A nanobody against an Lrp/AsnC family regulator

A phenylalanine projects from a strand of the target, an Lrp/AsnC family transcriptional regulator from Sphingomonadales, offering its aromatic ring to a nanobody. Around it lie leucines, a run of serines and a helix bearing acidic residues and a histidine. Every structure described here, and every gain, loss or lack of effect, is a computed estimate rather than a measurement.

Target sequence: MDRIDEAILKHLSINARAPVNQIAGEVGLSPSACTRRIQALEASGHIQGYSARLGLRRLGYSVTAMVDITLGTEVDEDLARFEAAVGQIDGIVECALVSGGYDYRLKVLCRDLDDYERLHREAMGRLPGVVKISSSFVLRSVPTRSEADALFGGAR

Starting nanobody: QVQLVESGGGLVQAGGSLRLSCAVSGRISLSSLIGWFRQAPGKEREFVATIIWGGDNTLYADSVKGRFTISRDTAKNMVFLQMNSLKIEDTALYYCAVVSFSAILGGPSESDDDYWGQGTQVTVSS

Co-folded model of the target and the binder:
């Protein structure tokens, strides 16, 4: 991967809908050469996909919860059972096994606190092996630098 | 150290209104749930209403929905409970509290850092 590939990744990370000929011009390639580089970055897994950033409040989702889960035991079989059960709950949109004072961190999207109360009682409270659930609510998202800025920014 | 001091309780006739206040001293997390619980004589303490301290999201017990409104004033570090259309069944000692979401569901407290006020009495007469 070279500096042109990094520049392409940076442009796409800001606006994935930018026309290929625009990106090509900014990085010094023909449109066909830029297309081939993008396709190679997709095939190699340097680009894993594209998605829209959704306006959750405008879509009626006013509650985002970060949920810390502690399991009673951590043998692989128990982890697999927990992870399979999480995968069946629509409101859980991220699930990470973490190191530290708890075992999993979930990101949960709900319309309001009534909706979260139902999801907590009816779904999360029934997850296998859980001994503790700790909820924190996101008040606002703070803008940060893009992944491309972190990976490829600087005096290059 | 967080301290919660309730005020505004009293005697009121059924159908009347009353406004409870809770003064917050000390620091609590902006993501904390702060709100109101109540306990009638011979009964277990029950959840009434909560609001996220740093936001606008609220939750109410079914028994008070449409009659009670929780609000906060961040400039004055205060939480309020406006109680309208009061019923004899609303008679209880009302506590301001900062608790975990599990405690609102009637579960065990998840933290030693729950904070409770001393309570203010609300008595609804016929």
């Amino acid at each position: 991967m070279d500096r042109i590939d990094e520049a392409i990744l940076k442009h796409l990370s800001i606006n994935a809908r930018a026309p290929v000929n625009q990106i090509a011009g900014e990085v010094g390639l023909s449109p066909s050469a830029c297309t081939r580089r993008i396709q190679a970055l997709e095939a190699s897994g340097h680009i894993q996909g594209y998605s829209a950033r959704l306006g959750l409040r405008r879509l009626g989702y006013s509650v985002t919860a970060m949920v810390d889960i502690t399991l009673g035991t951590e043998v692989d079989e128990d982890l697999a059972r927990f992870e399979a059960a999480v995968g069946q709950i629509d409101g859980i949109v991220e699930c990470a096994l973490v190191s530290g004072g708890y075992d999993y961190r979930l990101k949960v999207l709900c319309r309001d606190l009534d909706d979260y109360e139902r999801l907590h009682r009816e779904a999360m409270g029934r997850l296998p092996g859980v001994v503790k659930i700790s909820s924190s609510f996101v008040l606002r998202s703070v803008p940060t630098r893009s992944e491309a800025d972190a990976l490829f920014g600087g005096a290059r | 150290q967080v301290q919660l001091v309730e005020s505004g309780g009293g005697l009121v006739q059924a159908g009347g209104s009353l406004r409870l206040s809770c003064a917050v001293s000390g620091r609590i997390s902006l993501s904390s749930l702060i709100g109101w619980f109540r306990q009638a004589p011979g009964k277990e303490r029950e959840f009434v209403a909560t609001i996220i301290w740093g936001g606008d999201n609220t939750l109410y017990a079914d028994s008070v929905k449409g009659r009670f409104t929780i609000s906060r004033d961040t400039a004055k570090n205060m939480v309020f409970l406006q109680m309208n259309s009061l019923k004899i069944e609303d008679t209880a000692l009302y506590y301001c509290a900062v608790v975990s979401f599990s405690a609102i569901l009637g579960g065990p407290s998840e933290s030693d850092d729950d904070y409770w006020g001393q309570g203010t009495q609300v008595t609804v007469s016929s």

Residues are numbered sequentially along each chain, not by an antibody scheme. All changes are in the nanobody, and each mutant is made from and compared with the baseline, the best design so far.

The first change is L59S, at a CDR2 leucine that rests against target L113 and D114. It is expected to reduce affinity greatly, and no reliable binding arrangement emerges. Serine is probably too short and polar to cover this part of the helix.

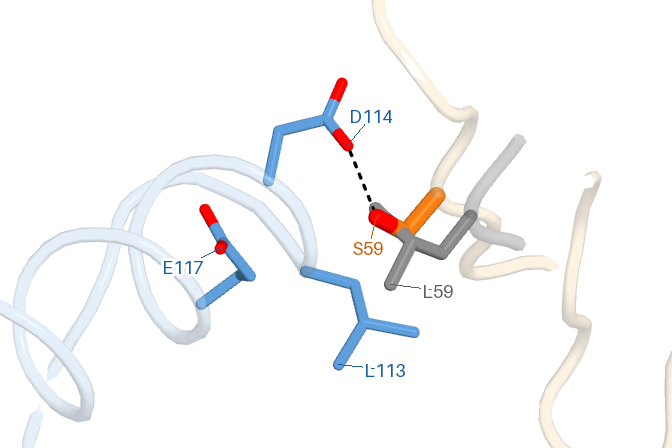
L59S near target L113, D114 and E117, with the old side chain in gray, the new one in orange and target residues in blue. The close-ups each come from a single predicted structure, whose polar contacts are dashed; a bond that most other predictions lack is treated as absent in the text.

T58Y alters the neighboring threonine, which only grazes target L113. Predicted affinity is essentially unchanged, and the baseline stays. Tyrosine makes the same glancing contact, so its ring apparently finds little to cover.

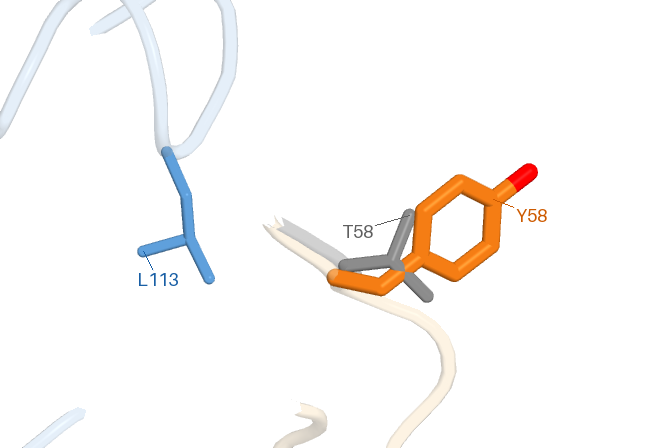
T58Y beside target L113.

In CDR1, L30D puts an acid in place of a leucine lying against target L139. The mutant comes out level in the prediction and is not kept. Aspartate hardly reaches L139, suggesting that this hydrophobic contact contributes little.

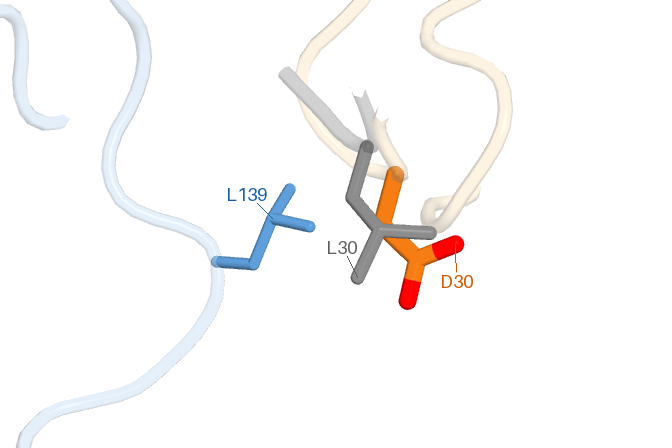
L30D beside target L139.

I52K and E110K come together. I52, in CDR2, contacts target L113 and F137, while E110, in CDR3, skims target K132, I133 and S134. The pair is computed to be strongly unfavorable, leaving no dependable complex. A charge forced between two hydrophobic residues is a plausible cause, but neither change is tested alone.

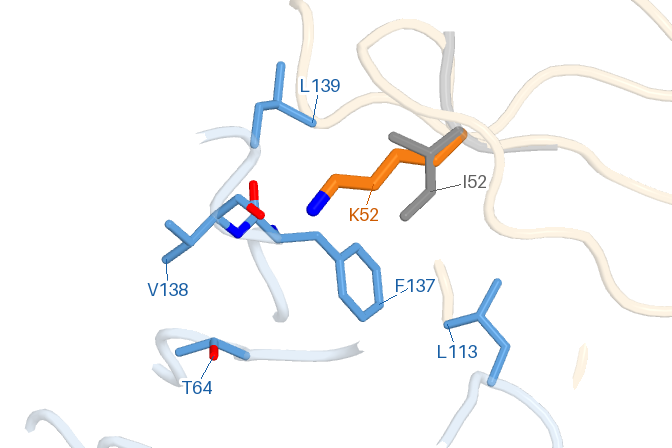
I52K, laid onto the earlier design's pose, with target T64, L113, F137, V138 and L139.

N57W enlarges a CDR2 asparagine that hydrogen-bonds to target S62 and leans on target L113. The mutant is expected to be a far weaker binder, and its placement becomes uncertain. The bulky indole may not fit where the small amide sits.

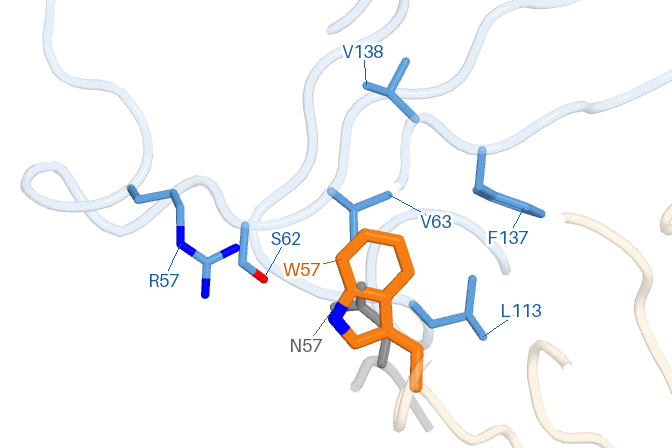
N57W among target residues including S62, V63, L113 and F137.

L33D changes the CDR1 leucine that meets the phenylalanine of the target strand, F137. By the model, this mutant is much less likely to bind, and it has no trustworthy position on the target. Burying a carboxylate against the ring would probably cost it its water with nothing in return.

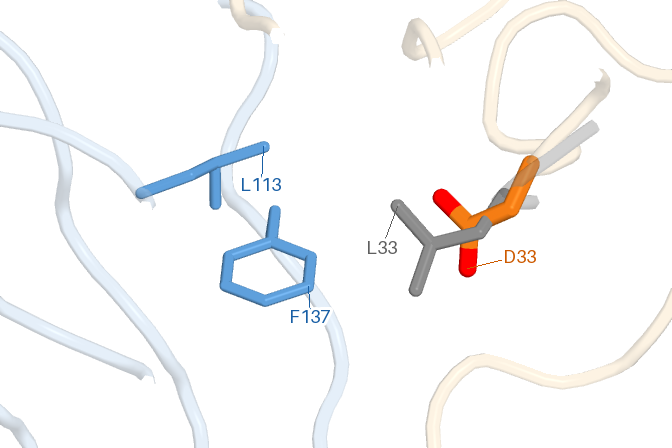
L33D with target L113 and F137.

T58L returns to the threonine at the fringe of target L113. The change is computed to be neutral, so threonine remains. Like tyrosine, leucine only brushes L113, which suggests that this position lies outside the closely fitted area.

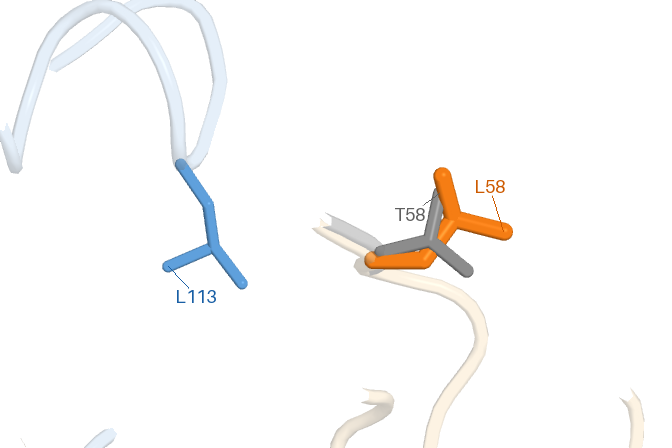
T58L beside target L113.

N57Y places a different aromatic residue at the asparagine that engages target S62 and L113. It comes out behind in the prediction, without a well-defined complex. Although the setback is smaller than with tryptophan, a rigid ring again seems to suit this space poorly.

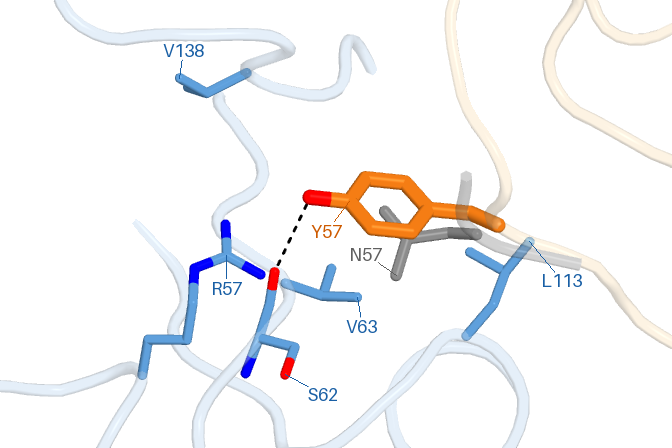
N57Y among target residues including S62, V63 and L113.

G54Y adds a side chain at a CDR2 glycine that has no consistent contact with the target. Affinity is expected to fall, and the mutant cannot be placed with confidence. The contacts do not explain this, though the loop may need glycine's flexibility or small size.

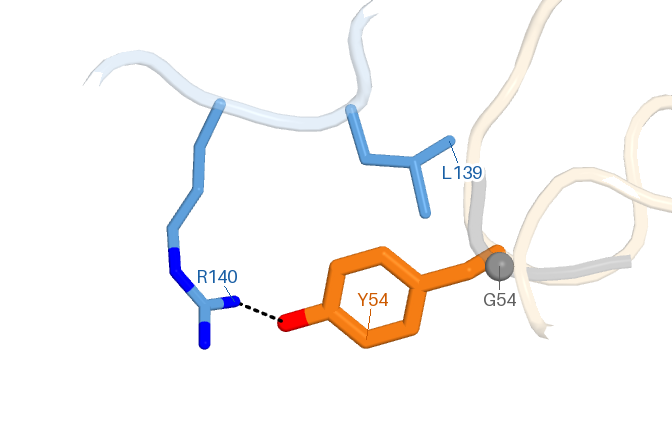
G54Y near target L139 and R140.

L33K substitutes a positive charge for the leucine on target F137. It is computed to be highly unfavorable, with no convincing bound arrangement. Since both charges fare badly here, the likely problem is the loss of a nonpolar partner for the ring.

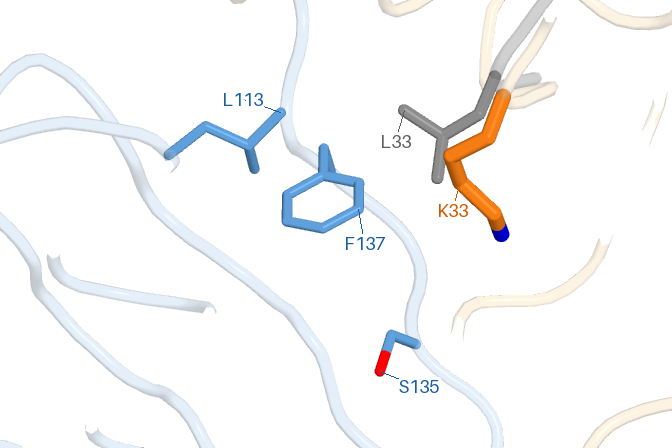
L33K with target L113, S135 and F137.

L105G removes a CDR3 side chain that lies across target E117 and H120. The mutant is expected to bind about as well as the baseline, which is still the starting design. Glycine only grazes target E117 and R121, but nanobody P108 now meets target G125 and I133, and nanobody S109 forms a backbone-to-backbone hydrogen bond with I133. These gains may offset the lost packing.

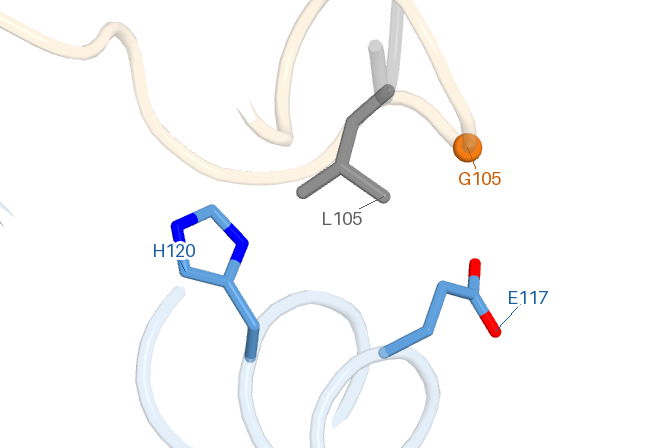
L105G with target E117 and H120.

S100D and G107Y alter two CDR3 residues, neither in steady contact with the target. Together they are expected to enhance affinity, and the mutant becomes the baseline. D100 hydrogen-bonds to the backbone of target S135, while Y107 finds no lasting partner. The carboxylate may fasten the loop to the strand, although the effects of the two changes cannot be separated.

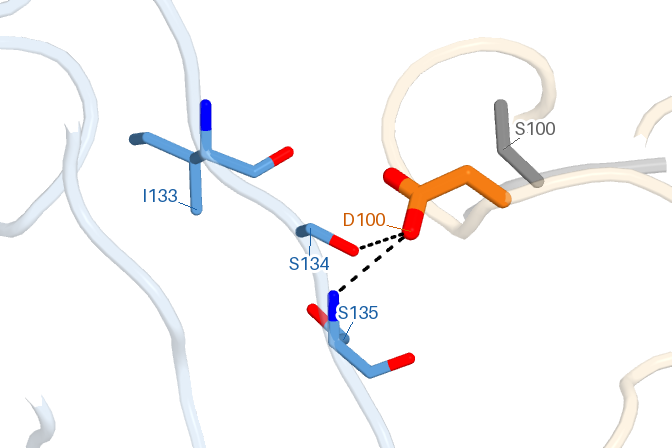
S100D beside target I133, S134 and S135.

F101M is combined with P108K, also in CDR3. In this baseline F101 sits against target Y116, E117 and H120, and P108 has no regular contact. The prediction puts the mutant neither ahead nor behind, and it is set aside. Methionine reaches the same helix residues, apparently standing in for the ring, while lysine gains no stable contact.

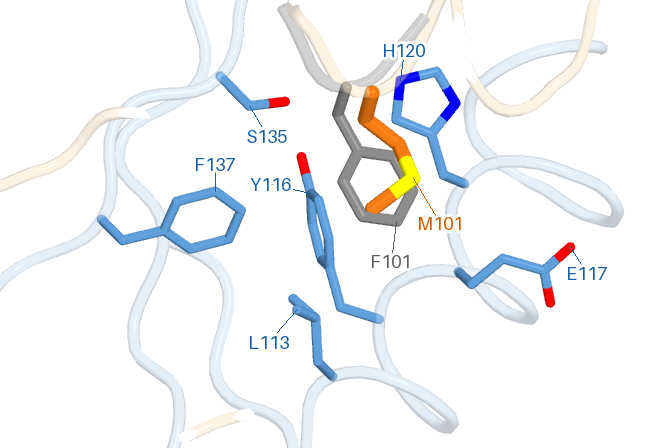
F101M with target residues including Y116, E117, H120 and F137.

L105S puts a small polar residue in place of the leucine on target E117 and H120. This mutant is expected to be a stronger binder and takes over as the baseline. Serine both touches and hydrogen-bonds to H120. Elsewhere, nanobody S102 gains a hydrogen bond to the backbone of target I133, and nanobody Y107 settles against target H120 and G125. A smaller residue may let the loop reseat, with the hydroxyl supplying a bond that glycine cannot, though glycine was tried before D100 and Y107 were present.

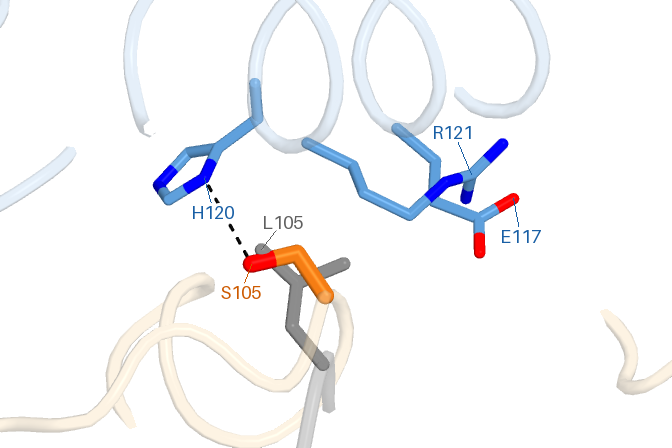
L105S with target E117, H120 and R121.

E110R reverses the charge of a CDR3 glutamate that scarcely reaches target K132. Computed affinity stays about the same, and glutamate is retained. Arginine is just as peripheral, so charge pairing here probably matters little. This tolerance also hints that I52K caused the earlier double mutant's loss, although the replacement and baseline differ.

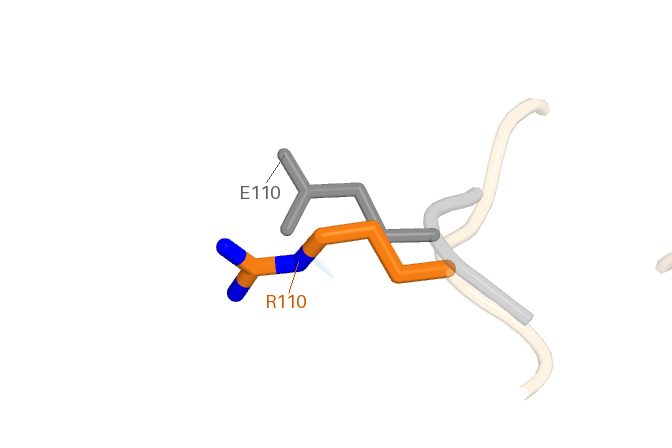
E110R, with no target residue close enough to be drawn.

N57Q lengthens the amide side chain that bonds to target S62 and contacts target L113. The mutant is about as likely to bind, by the model, and is not adopted. Glutamine keeps the L113 contact but loses the hydrogen bond. That bond thus appears dispensable, and the aromatic replacements more probably suffer from their bulk.

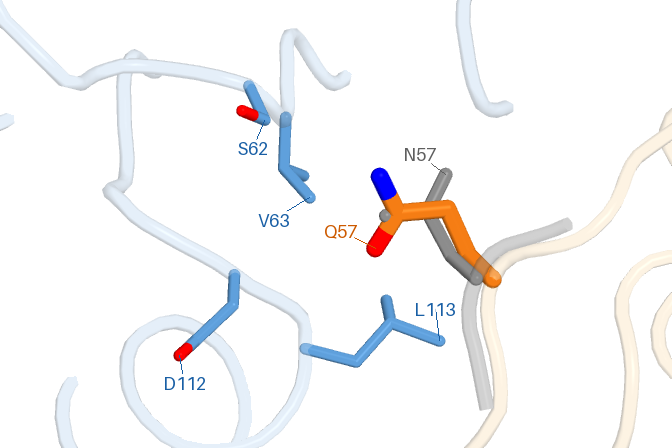
N57Q with target S62, V63, D112 and L113.

F101M is now made alone, in a baseline where the ring contacts target Y116, E117, H120 and F137. It comes out ahead in the prediction and is carried forward. Methionine keeps the helix contacts and gives up F137, so the contacts alone do not explain the gain. Its flexible chain may fit better beside the reseated loop. The earlier neutral result could reflect either P108K or the leucine then at position 105.

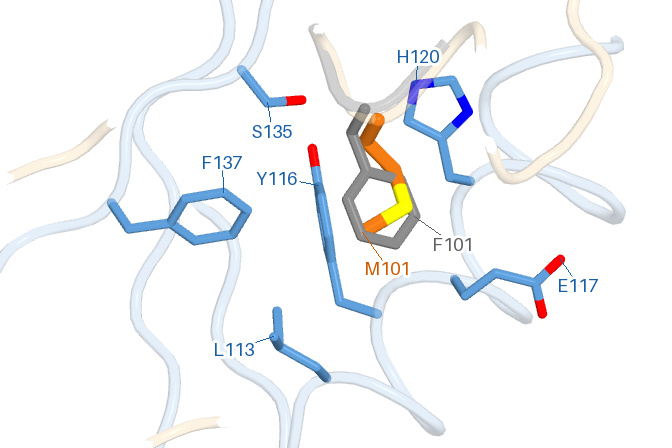
F101M with target L113, Y116, E117, H120, S135 and F137.

The best design overall carries S100D, F101M, L105S and G107Y. It is expected to be a far stronger binder than the starting nanobody, and its interface is modelled with confidence.

Final sequence: QVQLVESGGGLVQAGGSLRLSCAVSGRISLSSLIGWFRQAPGKEREFVATIIWGGDNTLYADSVKGRFTISRDTAKNMVFLQMNSLKIEDTALYYCAVVDMSAISGYPSESDDDYWGQGTQVTVSS

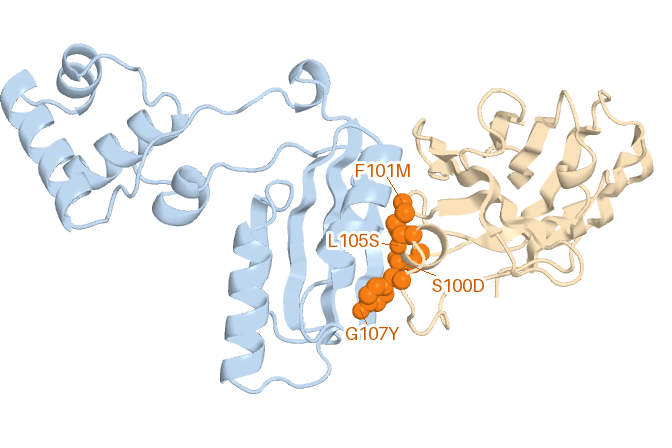
The whole final complex, with the target in pale blue, the nanobody in pale orange and side chains that differ from the start as orange spheres.

For this target, the predictions favor hydrophobic cover over L113 and F137, supplied by nanobody L33, I52 and L59, with an amide at position 57 and glycine at 54. At the margins of the final model, nanobody K65 and D112 form salt bridges with target D114 and K132, respectively, though neither is tested by a change. Nanobody positions 30, 58 and 110 tolerate the replacements tried without benefiting from them.

In CDR3, the predictions favor methionine at 101 against the target helix and serine at 105 bonding to target H120. They also favor aspartate at 100 together with tyrosine at 107. In the final model, nanobody D100, S102 and Y107 hydrogen-bond to the target backbone at S135, I133 and V130, respectively, and the tyrosine also lies against target H120, G125 and I133. The changes to avoid in the nanobody are a charge at 33 and probably at 52, a small polar residue at 59, and aromatic bulk at 54 or 57.